# Fitting a nanobody to a pair of tryptophans

How do you grip two neighbouring tryptophans with acidic residues on either side? Their broad rings offer plenty of surface to bury, but the carboxylates and backbone groups nearby need either water or a hydrogen-bonding partner. That is the problem posed by this site on a flavin reductase family protein from Actinophytocola sp. The binder is a 113-residue nanobody. All structures and effects on binding described here are computed, not measured.

Target sequence: MTSTVLTTVDREGWWWACPATSVASLSVSAGQRLLAISIAPDAAGRDTFATADALAIHVLGPEQEALADHFARHPTDFDTAQSAHGLRVECGFEAVPLLADVASRLECRRVNVLTVDEKVVLLAKVVRSHPAPLLRQAS

Starting nanobody: QVQLVESGGGLVQPGRSLRLSCAASGYTFSIVTAAWYRQAPGKQRELVASISNKGNTRYADSVKGRFTISRDNGKNTVYLQMNSLKPEDTAVYYCNVNFSNYWGQGTQVTVSS

Folding the sequences together gives this model.
């Protein structure tokens, strides 16, 4: 089973990560990709992602479930993610942290947010794609 | 390639102060987050202090009120001012930027009578 993890930077400059419940591609004109990204109502990072202007979306490899579980419970703890789970981070668009060594990554700008019964759906435009080298080389 | 060079450690008596410096090179953009860690013999490396790109700071409980992390983005340098040093602060101190896997040699701090 693969997991999807979102990352962002908050207004105080601290990094946040949390799992997404779903990511859906929407049709767009002029070659732009628009995504709908759902965050669970009880996710600790929900409100931070609802107010952030930029984010990154990571599809984790199958052996990285423990990293997703870690961020589900500890959305700001990148220290333990590094020391216990081997996380490496790169700096992305607008200082958003990018998780290295994942299956794929998308850097996005949030263009809208929808809140229904505490569920948050982010509408985001992809500004940069990072297909995993192994997946691209295999194709 | 990222390189991290820690300096400023030494042997000091309890109650004294030291200022550690970390020079970071190989970055093409500003350091987003930075931290100081320490590792005492036989123990795991532990987070001591961190600073965000907005200058907001966090500290381990054992050093709050005694240590101050700061940064100079123009020099790509991170500092740790350590006041009121105790024997329990004896360790090798390492800086880290962006929670990367790159580690320098560290700088030894020894607090002893």
């Amino acid at each position: 089973m693969t997991s999807t993890v979102l990352t962002t930077v908050d207004r105080e400059g601290w990094w946040w990560a949390c799992p997404a419940t779903s990511v859906a591609s929407l049709s767009v004109s002029a070659g732009q990709r628009l995504l709908a990204i759902s965050i669970a109502p009880d996710a600790a990072g929900r409100d931070t992602f609802a107010t952030a202007d930029a984010l990154a979306i990571h599809v984790l490899g199958p052996e990285q479930e423990a990293l997703a579980d870690h961020f589900a419970r500890h959305p700001t703890d990148f220290d333990t993610a590094q020391s216990a789970h081997g996380l490496r981070v790169e700096c992305g668009f607008e200082a958003v942290p990018l998780l290295a060594d994942v299956a794929s990554r998308l850097e996005c700008r949030r263009v809208n947010v929808l809140t229904v019964d505490e569920k948050v759906v982010l509408l985001a435009k992809v500004v940069r794609s990072h297909p995993a080298p192994l997946l691209r080389q295999a194709s | 390639q990222v390189q991290l060079v820690e300096s400023g450690g030494g042997l000091v008596q309890p109650g004294r102060s030291l200022r550690l410096s970390c020079a970071a090179s190989g970055y093409t953009f500003s350091i987003v987050t930075a931290a100081w860690y320490r590792q005492a013999p036989g123990k795991q490396r532990e987070l001591v202090a961190s600073i965000s790109n907005k200058g907001n700071t966090r500290y381990a409980d054992s050093v709050k009120g005694r240590f101050t992390i700061s940064r100079d983005n123009g020099k790509n340098t991170v500092y740790l001012q350590m006041n009121s040093l105790k024997p329990e602060d004896t360790a090798v101190y390492y800086c880290n930027v962006n929670f990367s896997n790159y580690w320098g040699q560290g700088t030894q701090v020894t607090v002893s009578s």

Numbering runs sequentially along each chain, with no antibody scheme. At the start, the nanobody's second binding loop, CDR2, lies against the target's Glu12, Gly13 and Trp14. CDR1 and CDR3 meet at the target's Trp15, while CDR3 and the framework reach a target helix carrying Phe78 and Asp79. Each mutant is built on and compared with the baseline, meaning the best design so far.

## Ile51 to Val and Arg58 to Ser

Is Ile51 to Val with Arg58 to Ser affinity-enhancing, affinity-reducing or neutral? Strongly affinity-reducing, by prediction. In CDR2, Arg58 rests against the target's Trp14, which Ile51 only grazes. The mutant has no reliable placement on the target. Serine may be too short to cover the ring, though the two changes cannot be separated.

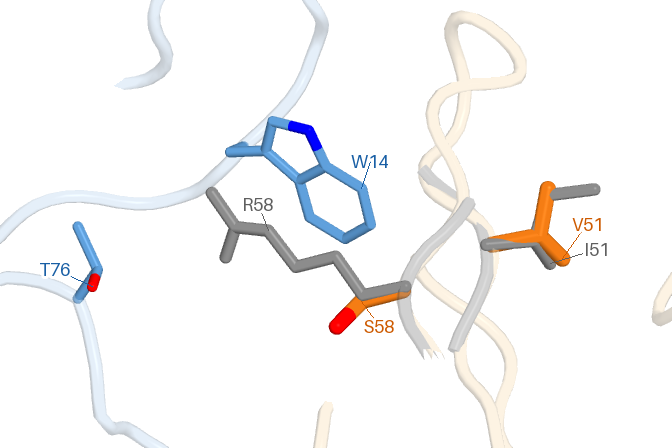
Arg58 to Ser and Ile51 to Val on the baseline's pose, with old side chains gray, new ones orange, and target residues Trp14 and Thr76 blue. Dashes in these pictures mark polar contacts in a single prediction; the text goes by what most predictions agree on, which may be fewer bonds.

## Ser50 to Asn, Asn98 to Tyr and Phe99 to Ser

How would Ser50 to Asn, Asn98 to Tyr and Phe99 to Ser change the interaction? They are predicted to weaken it greatly. Ser50 touches the target's Trp14, Asn98 its Trp15, and Phe99 spans its Trp15, Phe78 and Asp79. No convincing complex emerges. Crowding at the first two positions and a gap at the third are both plausible causes.

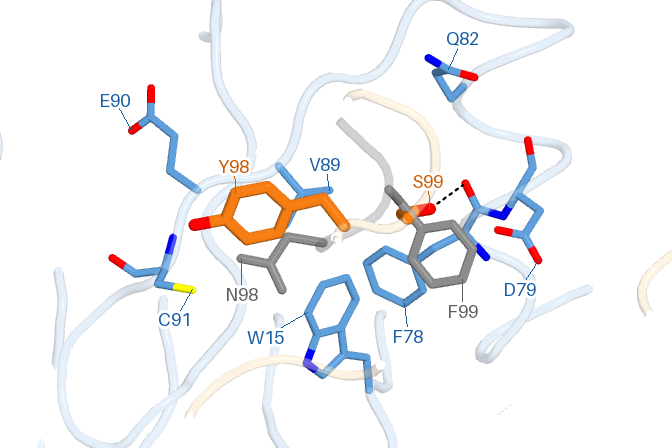
Phe99 to Ser and Asn98 to Tyr near the target's Trp15, Phe78, Asp79 and Gln82.

## Asn56 to Ser

Does Asn56 to Ser improve or worsen binding? It improves predicted binding, and this mutant becomes the baseline. At this CDR2 position, both residues hydrogen-bond to the backbone of the target's Glu12 and lean on its Trp14. The smaller serine may fit more easily, but the unchanged contacts do not explain the gain.

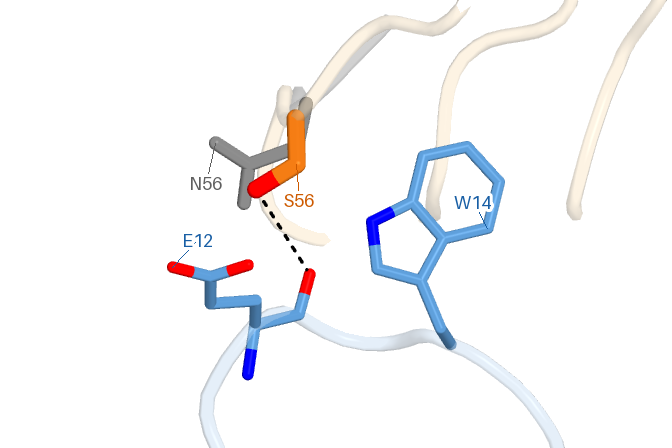
Asn56 to Ser beside the target's Glu12 and Trp14.

## Ile31 to Ala and Ser52 to Leu

What is the verdict on Ile31 to Ala with Ser52 to Leu? Unfavourable; predicted binding falls sharply. In the baseline, Ile31 of CDR1 touches the target's Cys91. Ser52 of CDR2 hydrogen-bonds to the target's Glu12 backbone and nestles against its Gly13 and Trp14. The mutant cannot be placed with confidence. Leucine's bulk and lack of a hydroxyl are suspects, as is the trimming of Ile31.

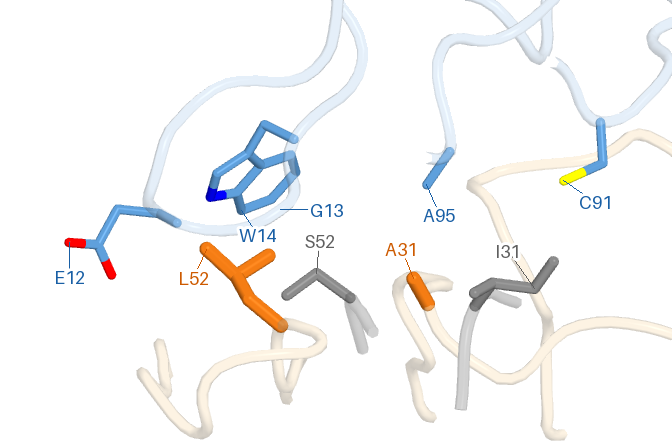
Ser52 to Leu and Ile31 to Ala with the target's Glu12, Gly13, Trp14, Cys91 and Ala95.

## Ser52 to Asp

Does Ser52 to Asp weaken binding? Yes, severely in the prediction, which settles on no clear bound arrangement. Charged aspartate cannot donate a hydrogen bond to the target's Glu12 backbone as serine can. It also brings a negative charge close to that glutamate, which probably adds to the cost.

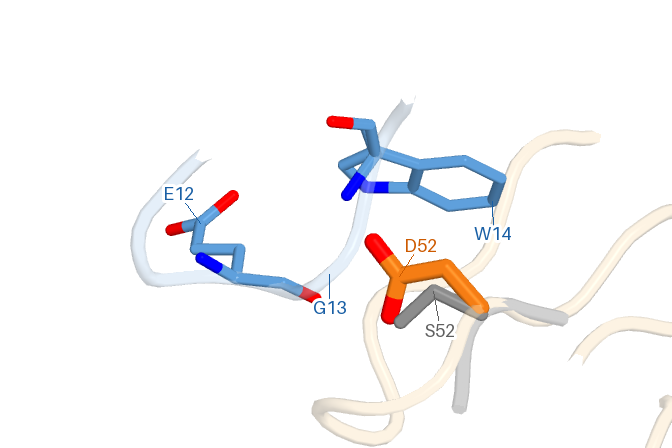
Ser52 to Asp on the baseline's pose, beside the target's Glu12, Gly13 and Trp14.

## Ser56 to Gly and Phe99 to Val

Should Ser56 to Gly with Phe99 to Val be classed as enhancing, reducing or neutral? As reducing predicted affinity, by a wide margin. Glycine removes the side chain beside the target's Glu12 and Trp14 and may loosen CDR2, while valine offers less surface to the target's Trp15 and helix. With no trustworthy complex to inspect, neither change can be singled out.

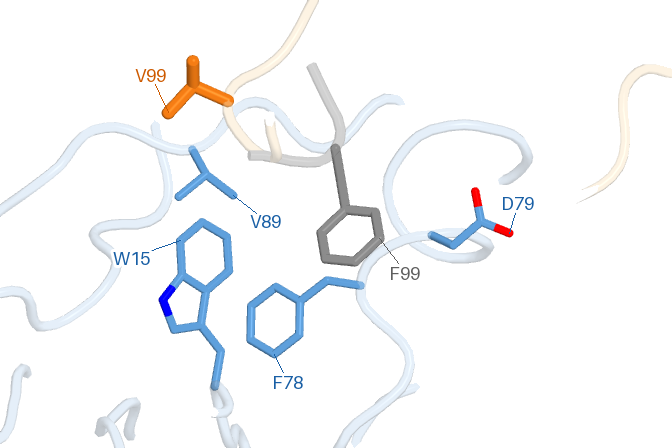
Phe99 to Val on the baseline's pose, with the target's Trp15, Phe78, Asp79 and Val89.

## Ser50 to Pro, Arg58 to Leu and Asn98 to Asp

What would Ser50 to Pro, Arg58 to Leu and Asn98 to Asp do to the interaction? They are expected to weaken it drastically. Ser50 and Arg58 both touch the target's Trp14, and Asn98 touches its Trp15. The mutant's position is uncertain. Proline could distort the backbone, leucine lacks arginine's reach, and aspartate may be costly to bury against a ring.

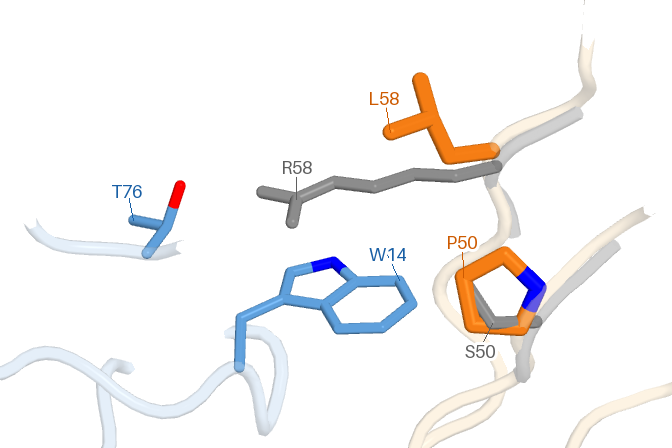
Arg58 to Leu and Ser50 to Pro on the baseline's pose, near the target's Trp14 and Thr76.

## Arg58 to Phe, Asn98 to Met and Ser100 to Leu

Do Arg58 to Phe, Asn98 to Met and Ser100 to Leu improve or worsen binding to the target? They worsen computed binding greatly. The original residues meet the target's Trp14, Trp15 and, faintly, Gln82, respectively. All three replacements are greasier, yet no dependable complex results, suggesting that hydrophobicity alone does not satisfy these tryptophans.

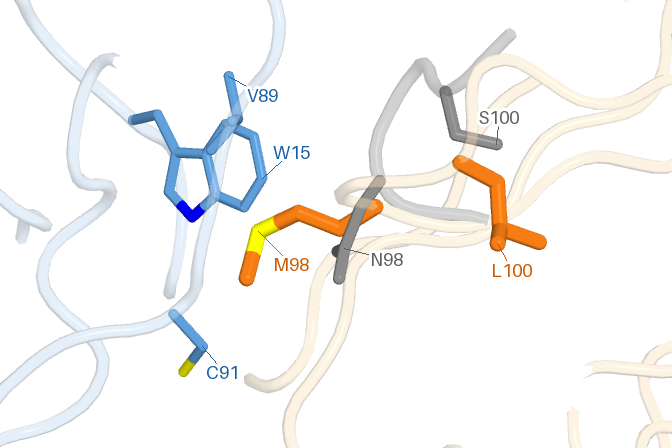
Asn98 to Met and Ser100 to Leu on the baseline's pose, with the target's Trp15, Val89 and Cys91.

## Ser52 to Arg

What verdict does Ser52 to Arg earn? Unfavourable; modelled binding drops steeply, and the nanobody finds no settled position. A positive charge might seem a match for the target's Glu12, but serine's hydrogen bond is to that residue's backbone. Arginine probably cannot fit so close to the target's main chain.

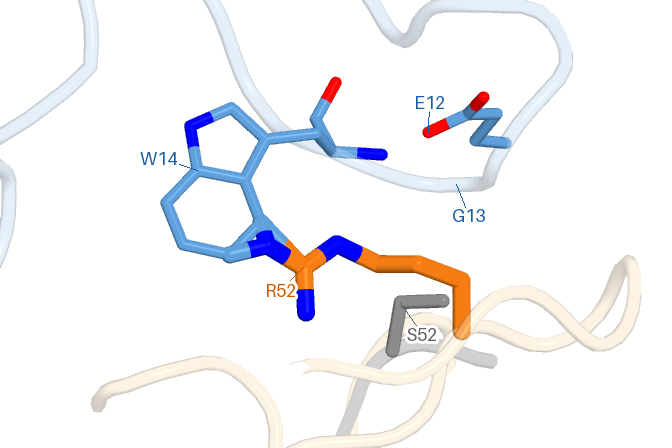
Ser52 to Arg beside the target's Glu12, Gly13 and Trp14.

## Ser56 to Tyr and Phe99 to Leu

Does Ser56 to Tyr with Phe99 to Leu weaken binding? Yes, the predicted loss is large. Tyr56 lies against the target's Glu12 and Trp14 but lacks serine's hydrogen bond. Leu99 keeps the target's Trp15 and Phe78 and gains a backbone hydrogen bond to its Gln82, but lets go of Asp79. The binder's Lys54 also parts from the target's Gly13. Either loop could account for the decline.

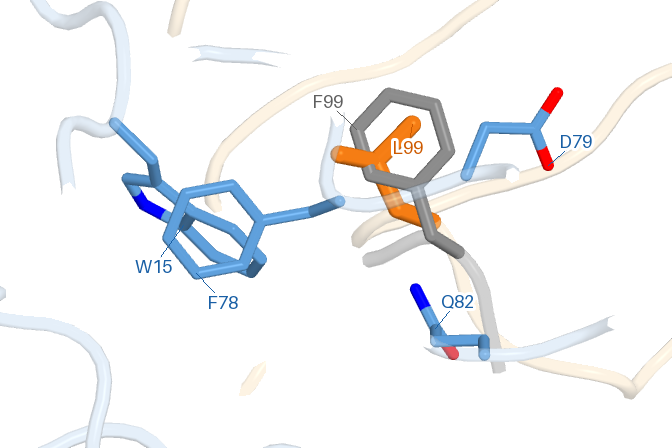
Phe99 to Leu among the target's Trp15, Phe78, Asp79 and Gln82.

## Val32 to Leu, Thr33 to Ile and Phe99 to Val

Do Val32 to Leu, Thr33 to Ile and Phe99 to Val enhance affinity, reduce it or leave it alone? They enhance predicted affinity, and all three enter the baseline.

In CDR1, Val32 has no lasting contact with the target, whereas Leu32 reaches its Trp15, Cys91 and Ala95. Thr33 only brushes the target, but Ile33 presses on both tryptophans. In CDR3, Val99 keeps phenylalanine's partners and adds the target's Gln82. Better nonpolar coverage by CDR1 is a reasonable explanation, especially as Val99 also appears in the rejected Gly56 mutant, but no change is isolated here.

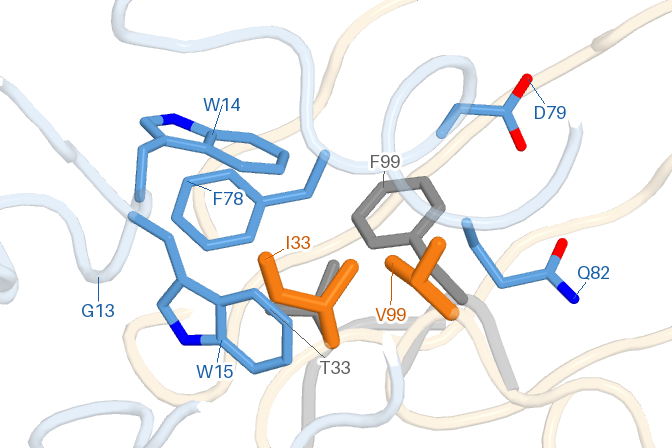
Phe99 to Val and Thr33 to Ile with the target's Trp14, Trp15, Phe78, Asp79 and Gln82.

## Ile33 to Trp

How would Ile33 to Trp alter the interaction? It would weaken it greatly, according to the prediction. Trp33 still touches the target's Trp14 and Trp15, and the binder's Ser100 even gains a backbone hydrogen bond to the target's Gln82. These contacts leave the loss unexplained, though the large ring may fit awkwardly.

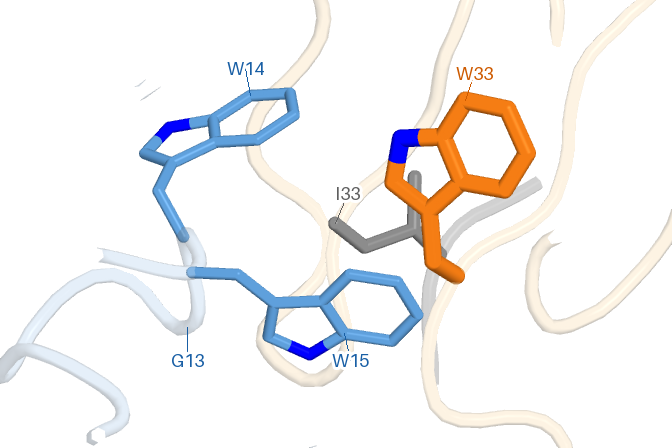
Ile33 to Trp beside the target's Gly13, Trp14 and Trp15.

## Arg58 to Val

Does Arg58 to Val help or hurt binding? It hurts predicted binding badly, leaving no credible complex. Arginine can lay a long chain and a flat, positively charged tip against the target's Trp14, and valine has neither. Made alone, this change suggests that losing Arg58 also contributes to the earlier results with serine, leucine and phenylalanine.

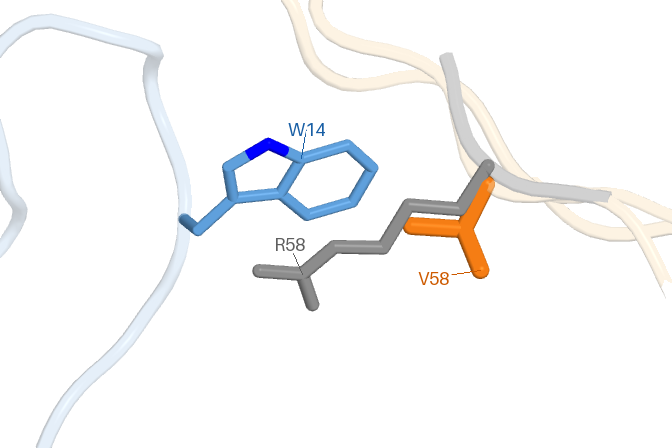
Arg58 to Val on the baseline's pose, next to the target's Trp14.

## Ser52 to Ala

How should we judge Ser52 to Ala? Unfavourable; computed binding goes down, though not drastically. Alanine still fits against the target's Gly13 and Trp14, but binder positions 52 and 56 both lose their hydrogen bonds to the Glu12 backbone. New ones, from Lys54 to the target's Arg11 backbone and from Ser56 to its Trp14, apparently do not compensate. Small size seems to preserve the fit, with the hydroxyl adding something more.

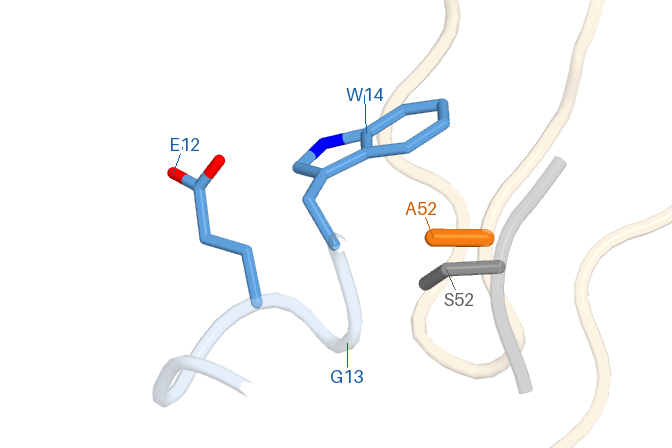
Ser52 to Ala beside the target's Glu12, Gly13 and Trp14.

## Ser52 to Thr and Val99 to Phe

Does Ser52 to Thr with Val99 to Phe weaken binding? No, it strengthens predicted binding, and both changes are carried forward. Threonine keeps the hydroxyl and the hydrogen bond to the target's Glu12 backbone, and now also nestles against that residue. The restored Phe99 covers the target's Trp15, Phe78 and Asp79 but gives up Gln82.

Elsewhere, the binder's Leu47 regains contact with the target's Asp79, and Ser56 switches its hydrogen bond from the target's Glu12 to its Trp14. The gain could come from either change or both.

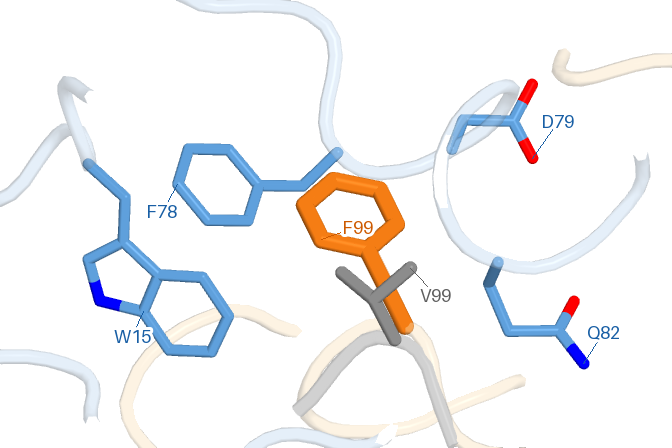
Val99 to Phe among the target's Trp15, Phe78, Asp79 and Gln82.

## Ala34 to Met

Is Ala34 to Met affinity-enhancing, affinity-reducing or neutral? Affinity-enhancing in the prediction, so Met34 joins the baseline. Neither residue makes steady contact with the target, so the interface offers no direct explanation. This CDR1 position usually points into a nanobody's core, where methionine might support the loop carrying Leu32 and Ile33.

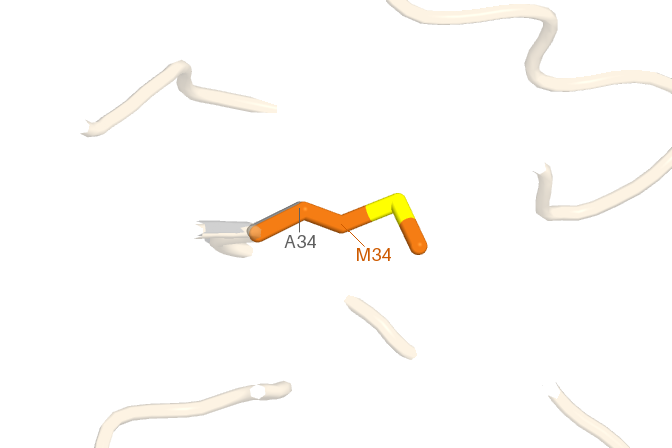
Ala34 to Met, with no target residue close enough to be drawn.

## Thr52 to Trp

What would Thr52 to Trp do to the interaction? It is predicted to weaken it severely, with no well-defined complex remaining. Tryptophan removes the hydroxyl that bonds to the target's Glu12 backbone, and its double ring is probably far too large for the space beside the target's Gly13 and Trp14.

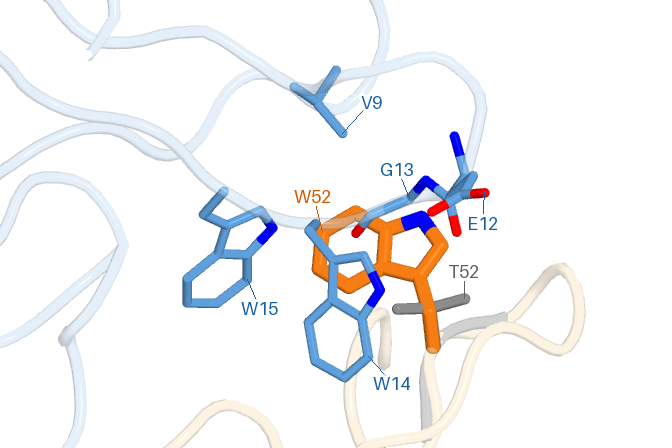
Thr52 to Trp on the baseline's pose, with the target's Val9, Glu12, Gly13, Trp14 and Trp15.

## Lys54 to Tyr

Does Lys54 to Tyr improve or worsen binding? It worsens predicted binding greatly, and the baseline stands. Lys54 in CDR2 lies against the target's Glu12, while the tyrosine mutant cannot be reliably positioned. Replacing a flexible, positive side chain with a stiff, neutral ring may sacrifice both fit and attraction to the glutamate.

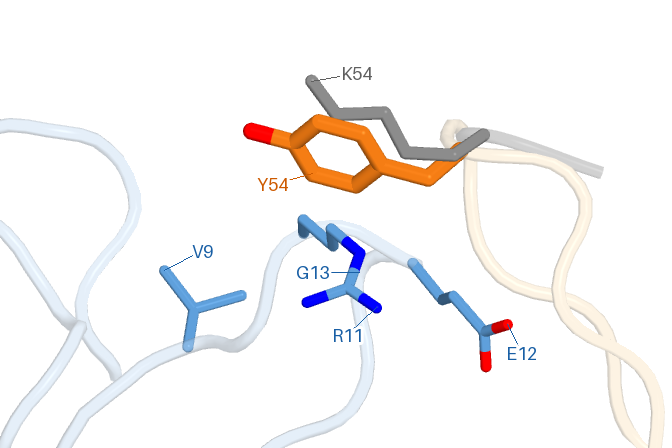
Lys54 to Tyr on the baseline's pose, near the target's Val9, Arg11, Glu12 and Gly13.

## The final design and what this target wants

The best design is the baseline reached with Ala34 to Met. It also carries Val32 to Leu, Thr33 to Ile, Ser52 to Thr and Asn56 to Ser, with position 99 back at phenylalanine. Its predicted binding is far better than the starting nanobody's, and its interface is modelled with confidence.

Final nanobody: QVQLVESGGGLVQPGRSLRLSCAASGYTFSILIMAWYRQAPGKQRELVASITNKGSTRYADSVKGRFTISRDNGKNTVYLQMNSLKPEDTAVYYCNVNFSNYWGQGTQVTVSS

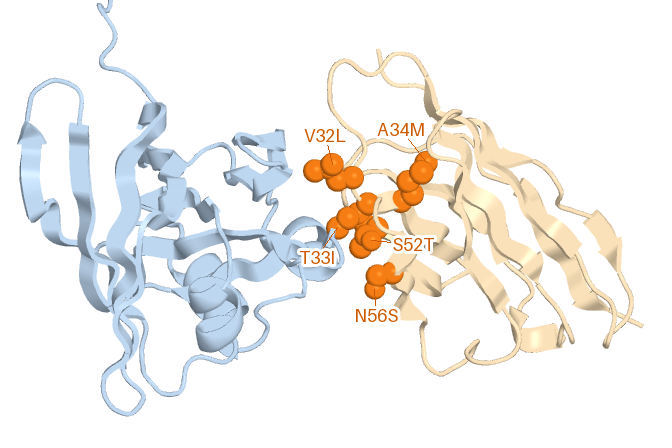
The whole final complex, with the target pale blue, the binder pale orange and side chains that differ from the start as orange spheres.

Along the target's Glu12 to Trp14, the predictions favour small hydroxyl-bearing side chains at binder positions 52 and 56, and long, positive ones at 54 and 58. The evidence is fullest at 52, where serine or threonine can reach the Glu12 backbone. Alanine costs something there, and aspartate, arginine and tryptophan cost much more.

Around the target's Trp15, they favour medium-sized aliphatic residues, Leu32 and Ile33, with Met34 next along the chain. Phe99 bridges to the target's helix, although valine can serve in the right company. The binder's Ser50 and Asn98 are replaced only alongside other changes, and its Tyr37 and Leu47, which meet the target's Asp79, are never varied, so keeping them is prudent but their individual worth is unknown.

The predictions argue against bulk or charge at 52, large rings at 33 and 54, and giving up Arg58. They favour covering the tryptophans with moderately sized side chains while keeping the polar contacts beside them.